The target was the LXG domain of a WXG superfamily protein from Butyrivibrio.

Target sequence: MIFSAMMNPEIILLQRKIADYPERIDKMQKRYALVRAPKANNIESAIKGLNAYILQLKVNSGSFDKISEFINADLKRLEELMQEAWNGEDDSKESLQLSHVQLQHAAATVETYCRSIDAQLDGAQVALDKLKLAQKQKKTFDVVNLLAMIEKGDGYTL

Starting minibinder sequence: LSRFAEKLLRTARWVEENRDNFSLSAIRYFYDQFVEDAEEEDLSEEDRAAVAEAARRLRRFFRR

Folding the sequences together gives this model.
Amino acid sequence: MIFSAMMNPEIILLQRKIADYPERIDKMQKRYALVRAPKANNIESAIKGLNAYILQLKVNSGSFDKISEFINADLKRLEELMQEAWNGEDDSKESLQLSHVQLQHAAATVETYCRSIDAQLDGAQVALDKLKLAQKQKKTFDVVNLLAMIEKGDGYTL
Amino acid sequence: LSRFAEKLLRTARWVEENRDNFSLSAIRYFYDQFVEDAEEEDLSEEDRAAVAEAARRLRRFFRR
Repeated sequence: MIFSAMMNPEIILLQRKIADYPERIDKMQKRYALVRAPKANNIESAIKGLNAYILQLKVNSGSFDKISEFINADLKRLEELMQEAWNGEDDSKESLQLSHVQLQHAAATVETYCRSIDAQLDGAQVALDKLKLAQKQKKTFDVVNLLAMIEKGDGYTL
Repeated sequence: LSRFAEKLLRTARWVEENRDNFSLSAIRYFYDQFVEDAEEEDLSEEDRAAVAEAARRLRRFFRR
């Protein structure tokens, strides 16, 4: 593309980075989508399953936090470049505006995943604490129902 | 320290403190995934050091 050779190299590199975020987010979403609430029919197995589930959620939460930080830094820099282009009557104004919409959408998508994982972590932790208490007290618990509720994303309810 | 690095270190410590509650496969899943994530070129030096520390803590559970 001849026009890209005539543009500010910083703008070109930033816009390429921005255009790549949807693919990166899609790969991360597909990996996160494989994370399932555990299946178990007794307290001991459910505790182990919930620990593994929480560990999987924590690493995916970290992955989305990382990309969120990169996206937010790029938003700040893009907005600075947009201001410079507007003040200078630069031909790149429309292109930068399109990139801004793309990047805002990416930021919103990642924030939604971060919030969803945090909610799942909260529900799973509550369930884990209740099962550990039941184990300590040598009481029975409806483990199958508990885990089914976590799978549906409703959090924990007795 | 970024939220990524803080969560990673905190999670690695949680695994260490609760080792008996985790299978080796669960720990390896976490380790392999965060190592892949940490290969991003844009991590700060502070974040890279935190990742290295988390990896060091977890490698003790593997025979390397």

All structures and effects on binding described here were predicted by a model, not measured in a laboratory.

The first variant, binder tryptophan 14 to phenylalanine, was predicted to leave the binder far less able to bind the target. In the starting design, Trp14 on helix 1 lay against target Asn51, Ile54, Leu55 and Lys58. With phenylalanine there, the binder could not be placed reliably, which suggested that the smaller ring could not cover this broad patch. The starting design remained the running best.

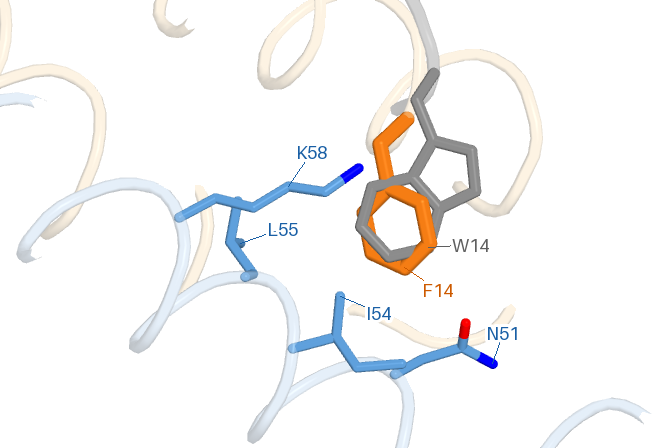
Binder tryptophan 14 (gray) to phenylalanine (orange), with target Asn51, Ile54, Leu55 and Lys58 in blue. Each close-up shows one of several predicted models, with close polar atoms joined by dashes; a bond that most other predictions lack is treated as absent in the text.

Binder aspartate 37 to threonine was tried, and modelled binding dropped sharply. From helix 2, Asp37 had formed a salt bridge with target Arg31, a hydrogen bond to Ser63 and a backbone hydrogen bond with Lys66. The variant had no dependable binding position and was discarded. Threonine is uncharged and less suited to a helix than most residues, so either charge or local shape may have been responsible.

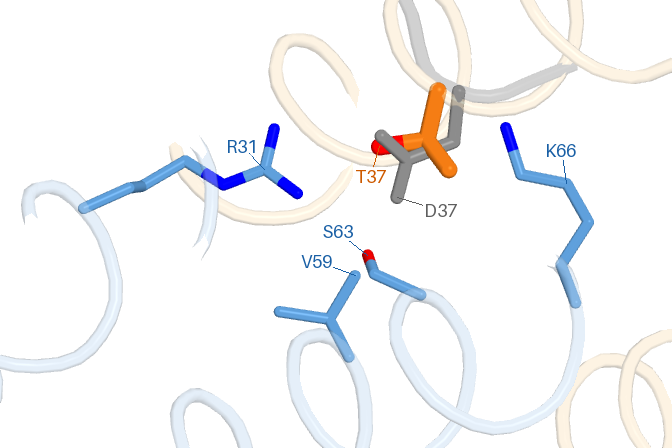
Binder aspartate 37 to threonine, overlaid on the earlier pose, with target Arg31, Val59, Ser63 and Lys66.

With binder tryptophan 14 changed to tyrosine, the predicted grip on the target was far looser than before. No trustworthy arrangement replaced the contacts with target Asn51, Ile54, Leu55 and Lys58. Tyrosine, like tryptophan, can donate a hydrogen bond, yet it failed as phenylalanine had. The size and shape of the double ring therefore seemed to matter, and Trp14 was kept.

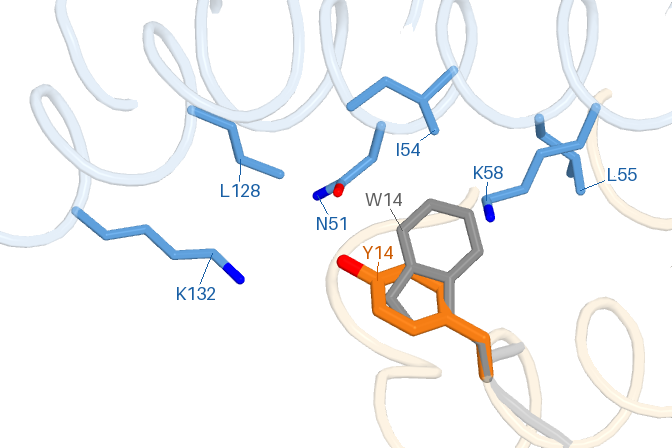
Binder tryptophan 14 to tyrosine, overlaid on the earlier pose, with target residues including Asn51, Ile54, Leu55 and Lys58.

The binder threonine 11 to serine variant was expected to lose much of its affinity. Thr11, a helical turn from Trp14, had rested against target Lys58, whereas the serine variant could not be docked with any certainty. Serine retains the hydroxyl but lacks the methyl group, which may have fitted against the hydrocarbon stretch of the lysine. The mutation was dropped.

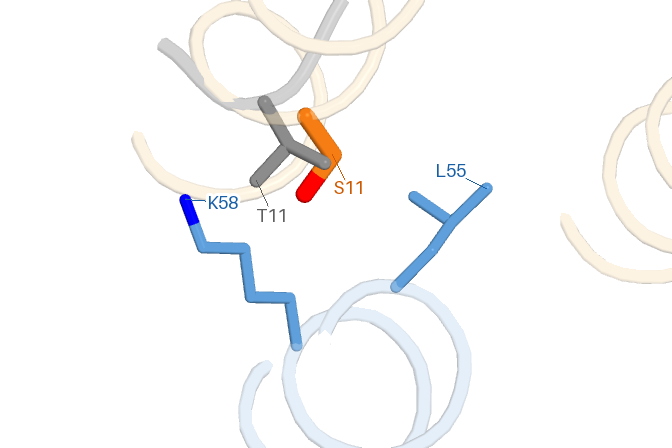
Binder threonine 11 to serine, with target Leu55 and Lys58.

In the binder alanine 26 to aspartate variant, predicted recognition of the target was better. Both the old and new side chains, on helix 2, touched target Ala52, and the aspartate formed no salt bridge with the target. Elsewhere, binder Phe34 settled against target Val59 and Gly62, while binder Gln33 lost its contacts with Val59 and Asn60. This hinted at a shift of helix 2, but the local contact did not explain the gain. The variant became the running best.

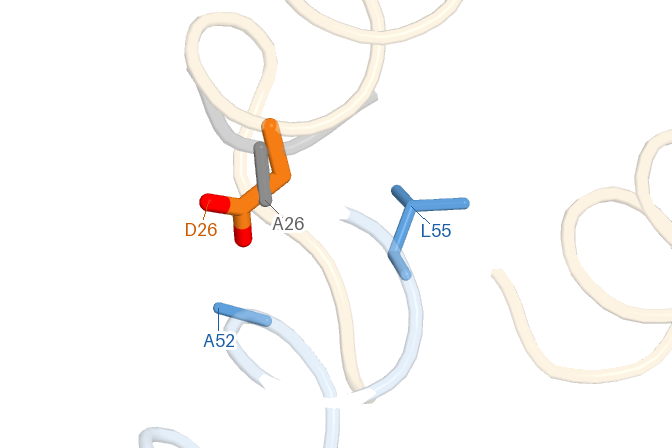
Binder alanine 26 to aspartate, with target Ala52 and Leu55.

Changing binder phenylalanine 22 to arginine was predicted to leave the design much less able to bind. Phe22 had reached from a loop onto target Asn51 and Leu55, sharing that surface with binder Trp14. The arginine variant gave no credible complex, probably because a flexible, charged side chain was a poor substitute for a ring lying against leucine. Phe22 stayed.

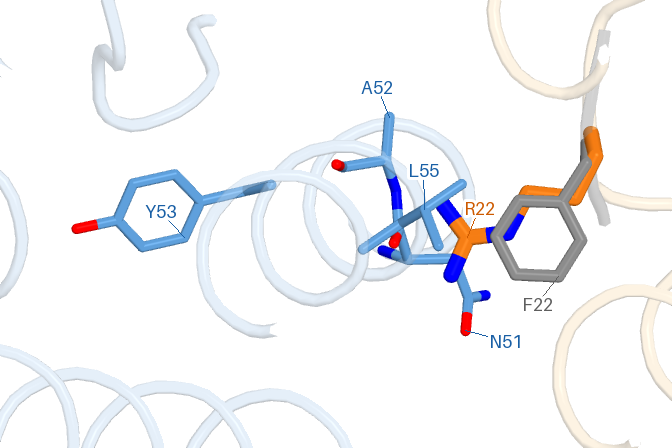
Binder phenylalanine 22 to arginine, overlaid on the earlier pose, with target Asn51, Ala52, Tyr53 and Leu55.

Binder threonine 11 to alanine was tried, and binding fell steeply according to the model. Threonine had leaned on target Lys58, but with alanine the position of the whole binder became uncertain. Alanine favors helices, so lost bulk seemed a likelier cause than a weakened helix, in agreement with the serine result. The running best was unchanged.

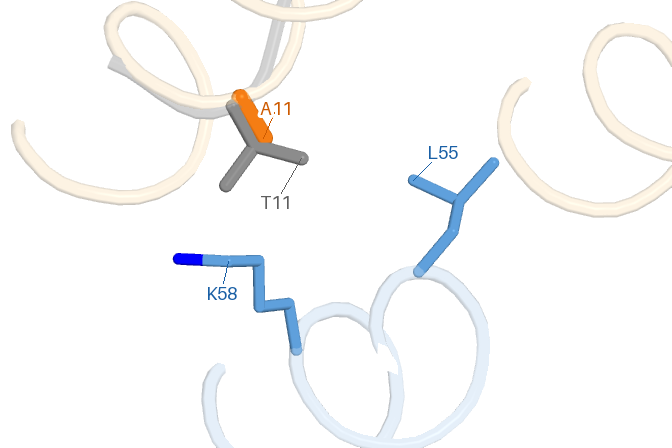
Binder threonine 11 to alanine, overlaid on the earlier pose, with target Leu55 and Lys58.

The binder glutamate 40 to aspartate variant had a tighter predicted grip than before. Glu40, in a loop, had reached the target in the starting design but made no consistent contact in the running best. Asp40 formed salt bridges with target Arg24 and Lys66 and nestled against Lys66 and Phe70. Binder Glu36 also paired with target Lys27, and binder Gln33 regained target Val59 and Asn60 as binder Phe34 lost its contacts. Since the charge was the same, the shorter side chain probably held the carboxylate in a better place. This variant, carrying Asp26 and Asp40, became the running best.

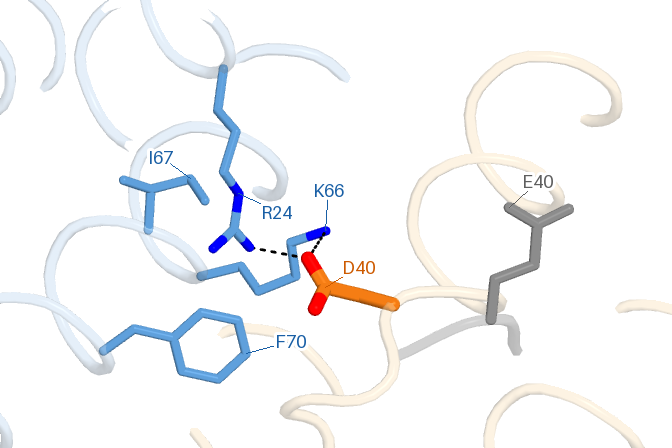
Binder glutamate 40 to aspartate, with target Arg24, Lys66, Ile67 and Phe70.

The binder aspartate 42 to glutamine variant was expected to keep roughly the affinity of the running best. In its loop, Asp42 had formed salt bridges with target Lys17 and Arg24 and touched Phe70. Gln42 lay against Lys17 and Phe70 and formed hydrogen bonds with target Tyr21 and Arg24. These neutral polar contacts apparently made up for the lost charge, but without a clear gain the mutation was not adopted.

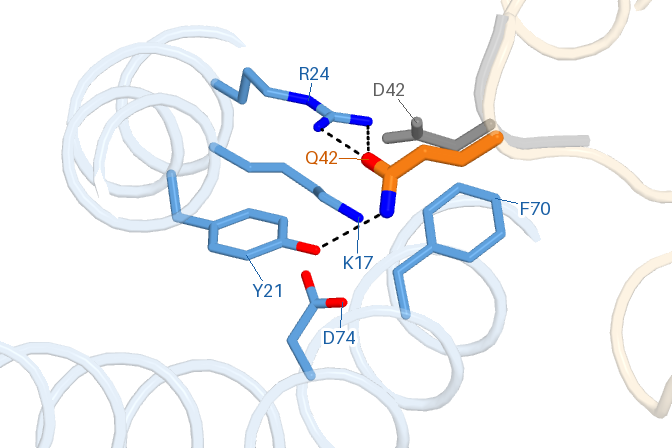
Binder aspartate 42 to glutamine, with target Lys17, Tyr21, Arg24, Phe70 and Asp74.

In the binder tyrosine 29 to tryptophan variant, modelled recognition was essentially intact. Tyr29 on helix 2 had covered target Gln56 and Val59 and formed a hydrogen bond with Asn60. Trp29 gave up that bond but kept the packing and extended it to target Leu55. The added surface may have offset this loss and others, including the salt bridge from binder Glu36 to target Lys27. Tyr29 was retained.

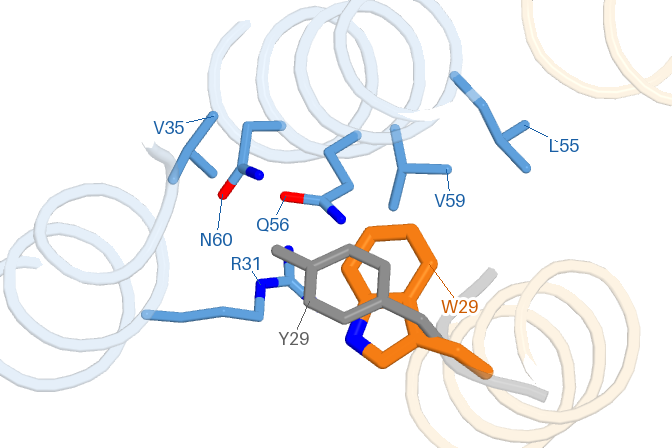
Binder tyrosine 29 to tryptophan, with target residues including Leu55, Gln56, Val59 and Asn60.

Binder threonine 11 to alanine, now made in the design containing Asp40, was again predicted to leave the binder far less able to bind. This time a complex could be modelled, and Ala11 touched target Lys58 as threonine had. However, binder Asp26 lost target Ala52, and binder Tyr29 lost Val59 and Asn60, while other contacts formed. The smaller residue may have let the binder settle differently, so that keeping the local contact was not enough. The mutation was rejected.

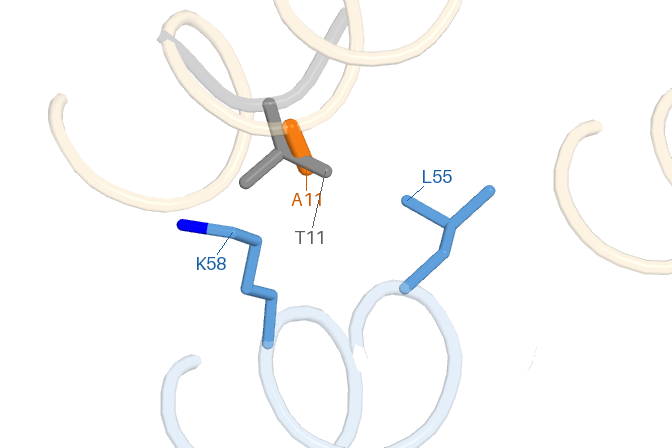
Binder threonine 11 to alanine, beside target Leu55 and Lys58.

Binder aspartate 40 to tryptophan was tried, and computed binding dropped. Trp40 found no lasting partner, forfeiting the salt bridges with target Arg24 and Lys66 and the contact with Phe70. Binder Glu39 paired with those basic residues instead, while binder Glu36 lost its bridges to target Lys27 and Arg31. The patch seemed to prefer a carboxylate to a large ring, and Asp40 was kept.

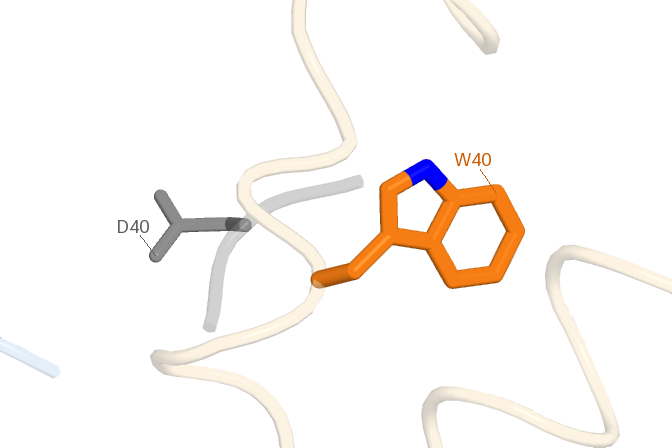
Binder aspartate 40 to tryptophan, with the old binder overlaid on the new pose and no target residue near enough to be drawn.

With binder aspartate 40 changed to leucine, the modelled grip was far looser. Leucine branches much as aspartate does but has no charge, and it maintained none of the contacts with target Arg24, Lys66 or Phe70. Binder Glu36 also lost target Lys27. Similar shape was apparently insufficient, even with a phenylalanine nearby as a possible hydrophobic partner. The variant was set aside.

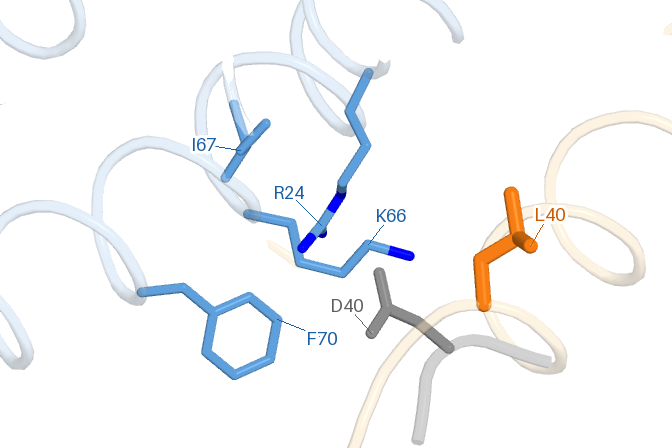
Binder aspartate 40 to leucine, with target Arg24, Lys66, Ile67 and Phe70.

The binder aspartate 40 to valine variant was predicted to lose affinity. Val40 did not engage the target consistently, and the bridges from this position to target Arg24 and Lys66 disappeared. Binder Glu41 picked up Arg24 and Phe70. Such partial rescue by an acidic neighbor might explain why valine and tryptophan cost less than leucine. Asp40 again stayed.

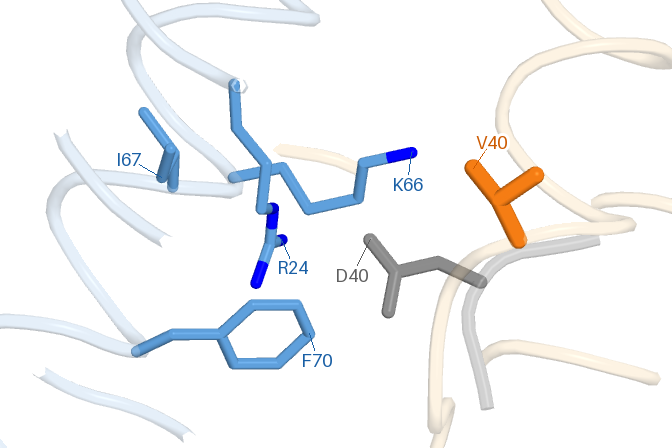
Binder aspartate 40 to valine, with target Arg24, Lys66, Ile67 and Phe70.

In the binder phenylalanine 30 to tyrosine variant, predicted recognition was far poorer. Phe30 on helix 2 had sat against target Leu55 and Val59. Tyr30 kept these contacts and added a hydrogen bond to target Gln56, but binder Tyr29 lost its packing against Gln56 and Val59, and binder Asp26 left target Ala52. Accommodating the hydroxyl probably cost more than the new bond returned, so Phe30 was retained.

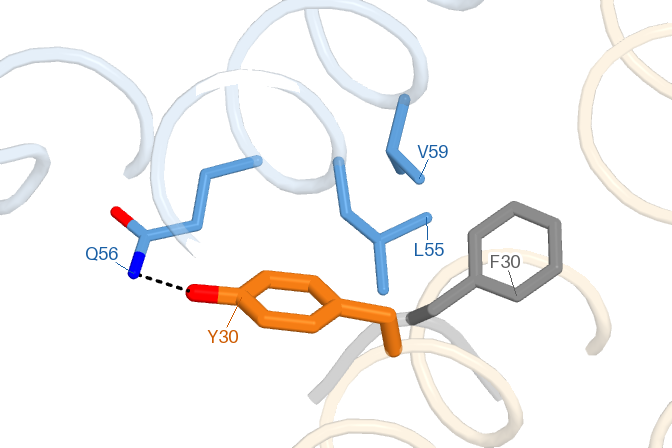
Binder phenylalanine 30 to tyrosine, with target Leu55, Gln56 and Val59.

The binder glutamate 36 to isoleucine mutation was predicted to leave the design about as able to bind. Glu36 on helix 2 had formed salt bridges with target Lys27 and Arg31, whereas Ile36 only grazed Arg31. Binder Asp37 also lost its bridge to Arg31, although binder Gln33 gained a hydrogen bond there. These charge pairs may have contributed little, or the new contacts may have compensated. The mutation was not carried forward.

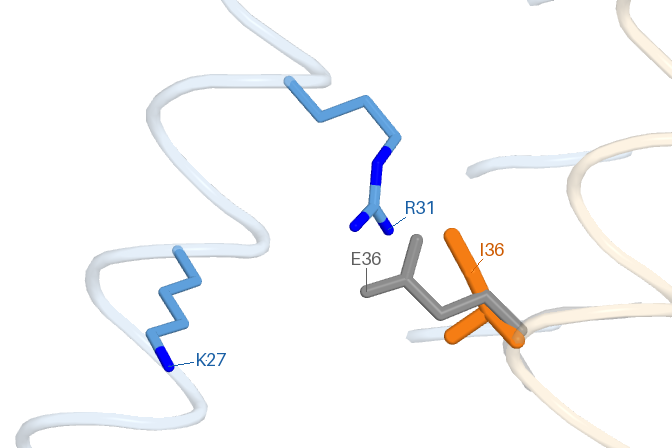
Binder glutamate 36 to isoleucine, with target Lys27 and Arg31.

Binder aspartate 42 to isoleucine was tried, and modelled binding declined. Ile42 sustained none of the contacts with target Lys17, Arg24 or Phe70, and binder Asp40 lost its packing against Lys66 and Phe70. Because glutamine had been tolerated, the likely problem was the absence of polar groups rather than of charge alone. Asp42 was kept.

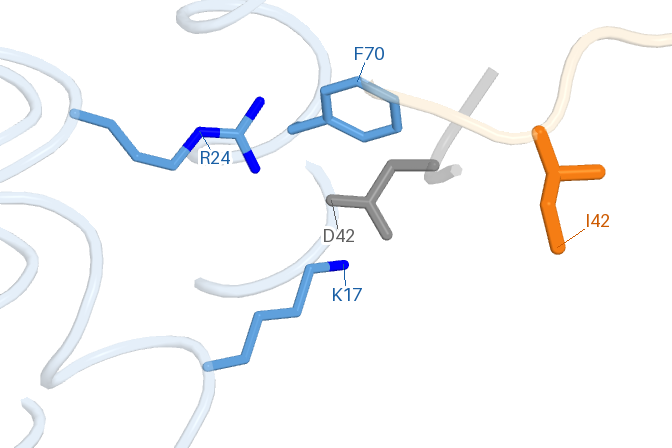
Binder aspartate 42 to isoleucine, with target Lys17, Arg24 and Phe70.

The best design overall combined alanine 26 to aspartate with glutamate 40 to aspartate. It was predicted to bind far better than the starting design, and its interface was modelled with confidence.

Final minibinder sequence: LSRFAEKLLRTARWVEENRDNFSLSDIRYFYDQFVEDAEDEDLSEEDRAAVAEAARRLRRFFRR

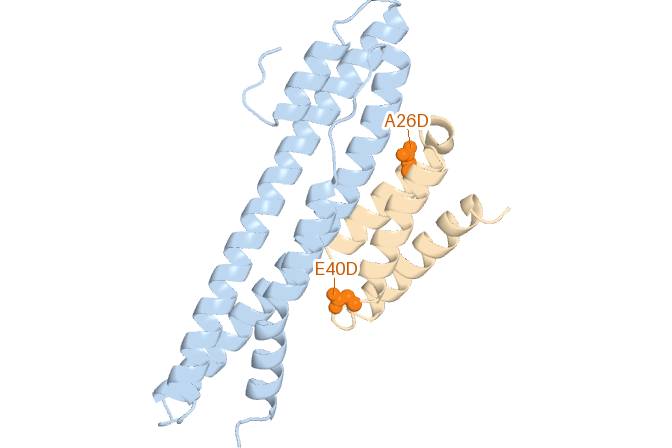
The final complex, with the target in pale blue, the binder in pale orange and the mutated side chains, Asp26 and Asp40, as orange spheres.

The predictions favored a binder that fitted closely along the target helix from Asn51 to Val59. On the binder, this meant tryptophan at 14, threonine at 11 and phenylalanine at 22 and 30. The changes to avoid were smaller side chains at 11 or 14, arginine at 22 and an added hydroxyl at 30. Position 29 accepted tyrosine or tryptophan, and aspartate was preferred to alanine at 26 for reasons that remained unclear.

Against the target's basic surface, the predictions favored acidic or polar side chains. Binder position 40 did best with aspartate, facing target Arg24 and Lys66, while position 42 accepted aspartate or glutamine near target Lys17 and Arg24. Hydrophobic replacements were disfavored at both, despite the nearness of target Phe70. Binder position 37 strongly preferred aspartate to threonine, whereas position 36 could give up its charge with little change in predicted binding.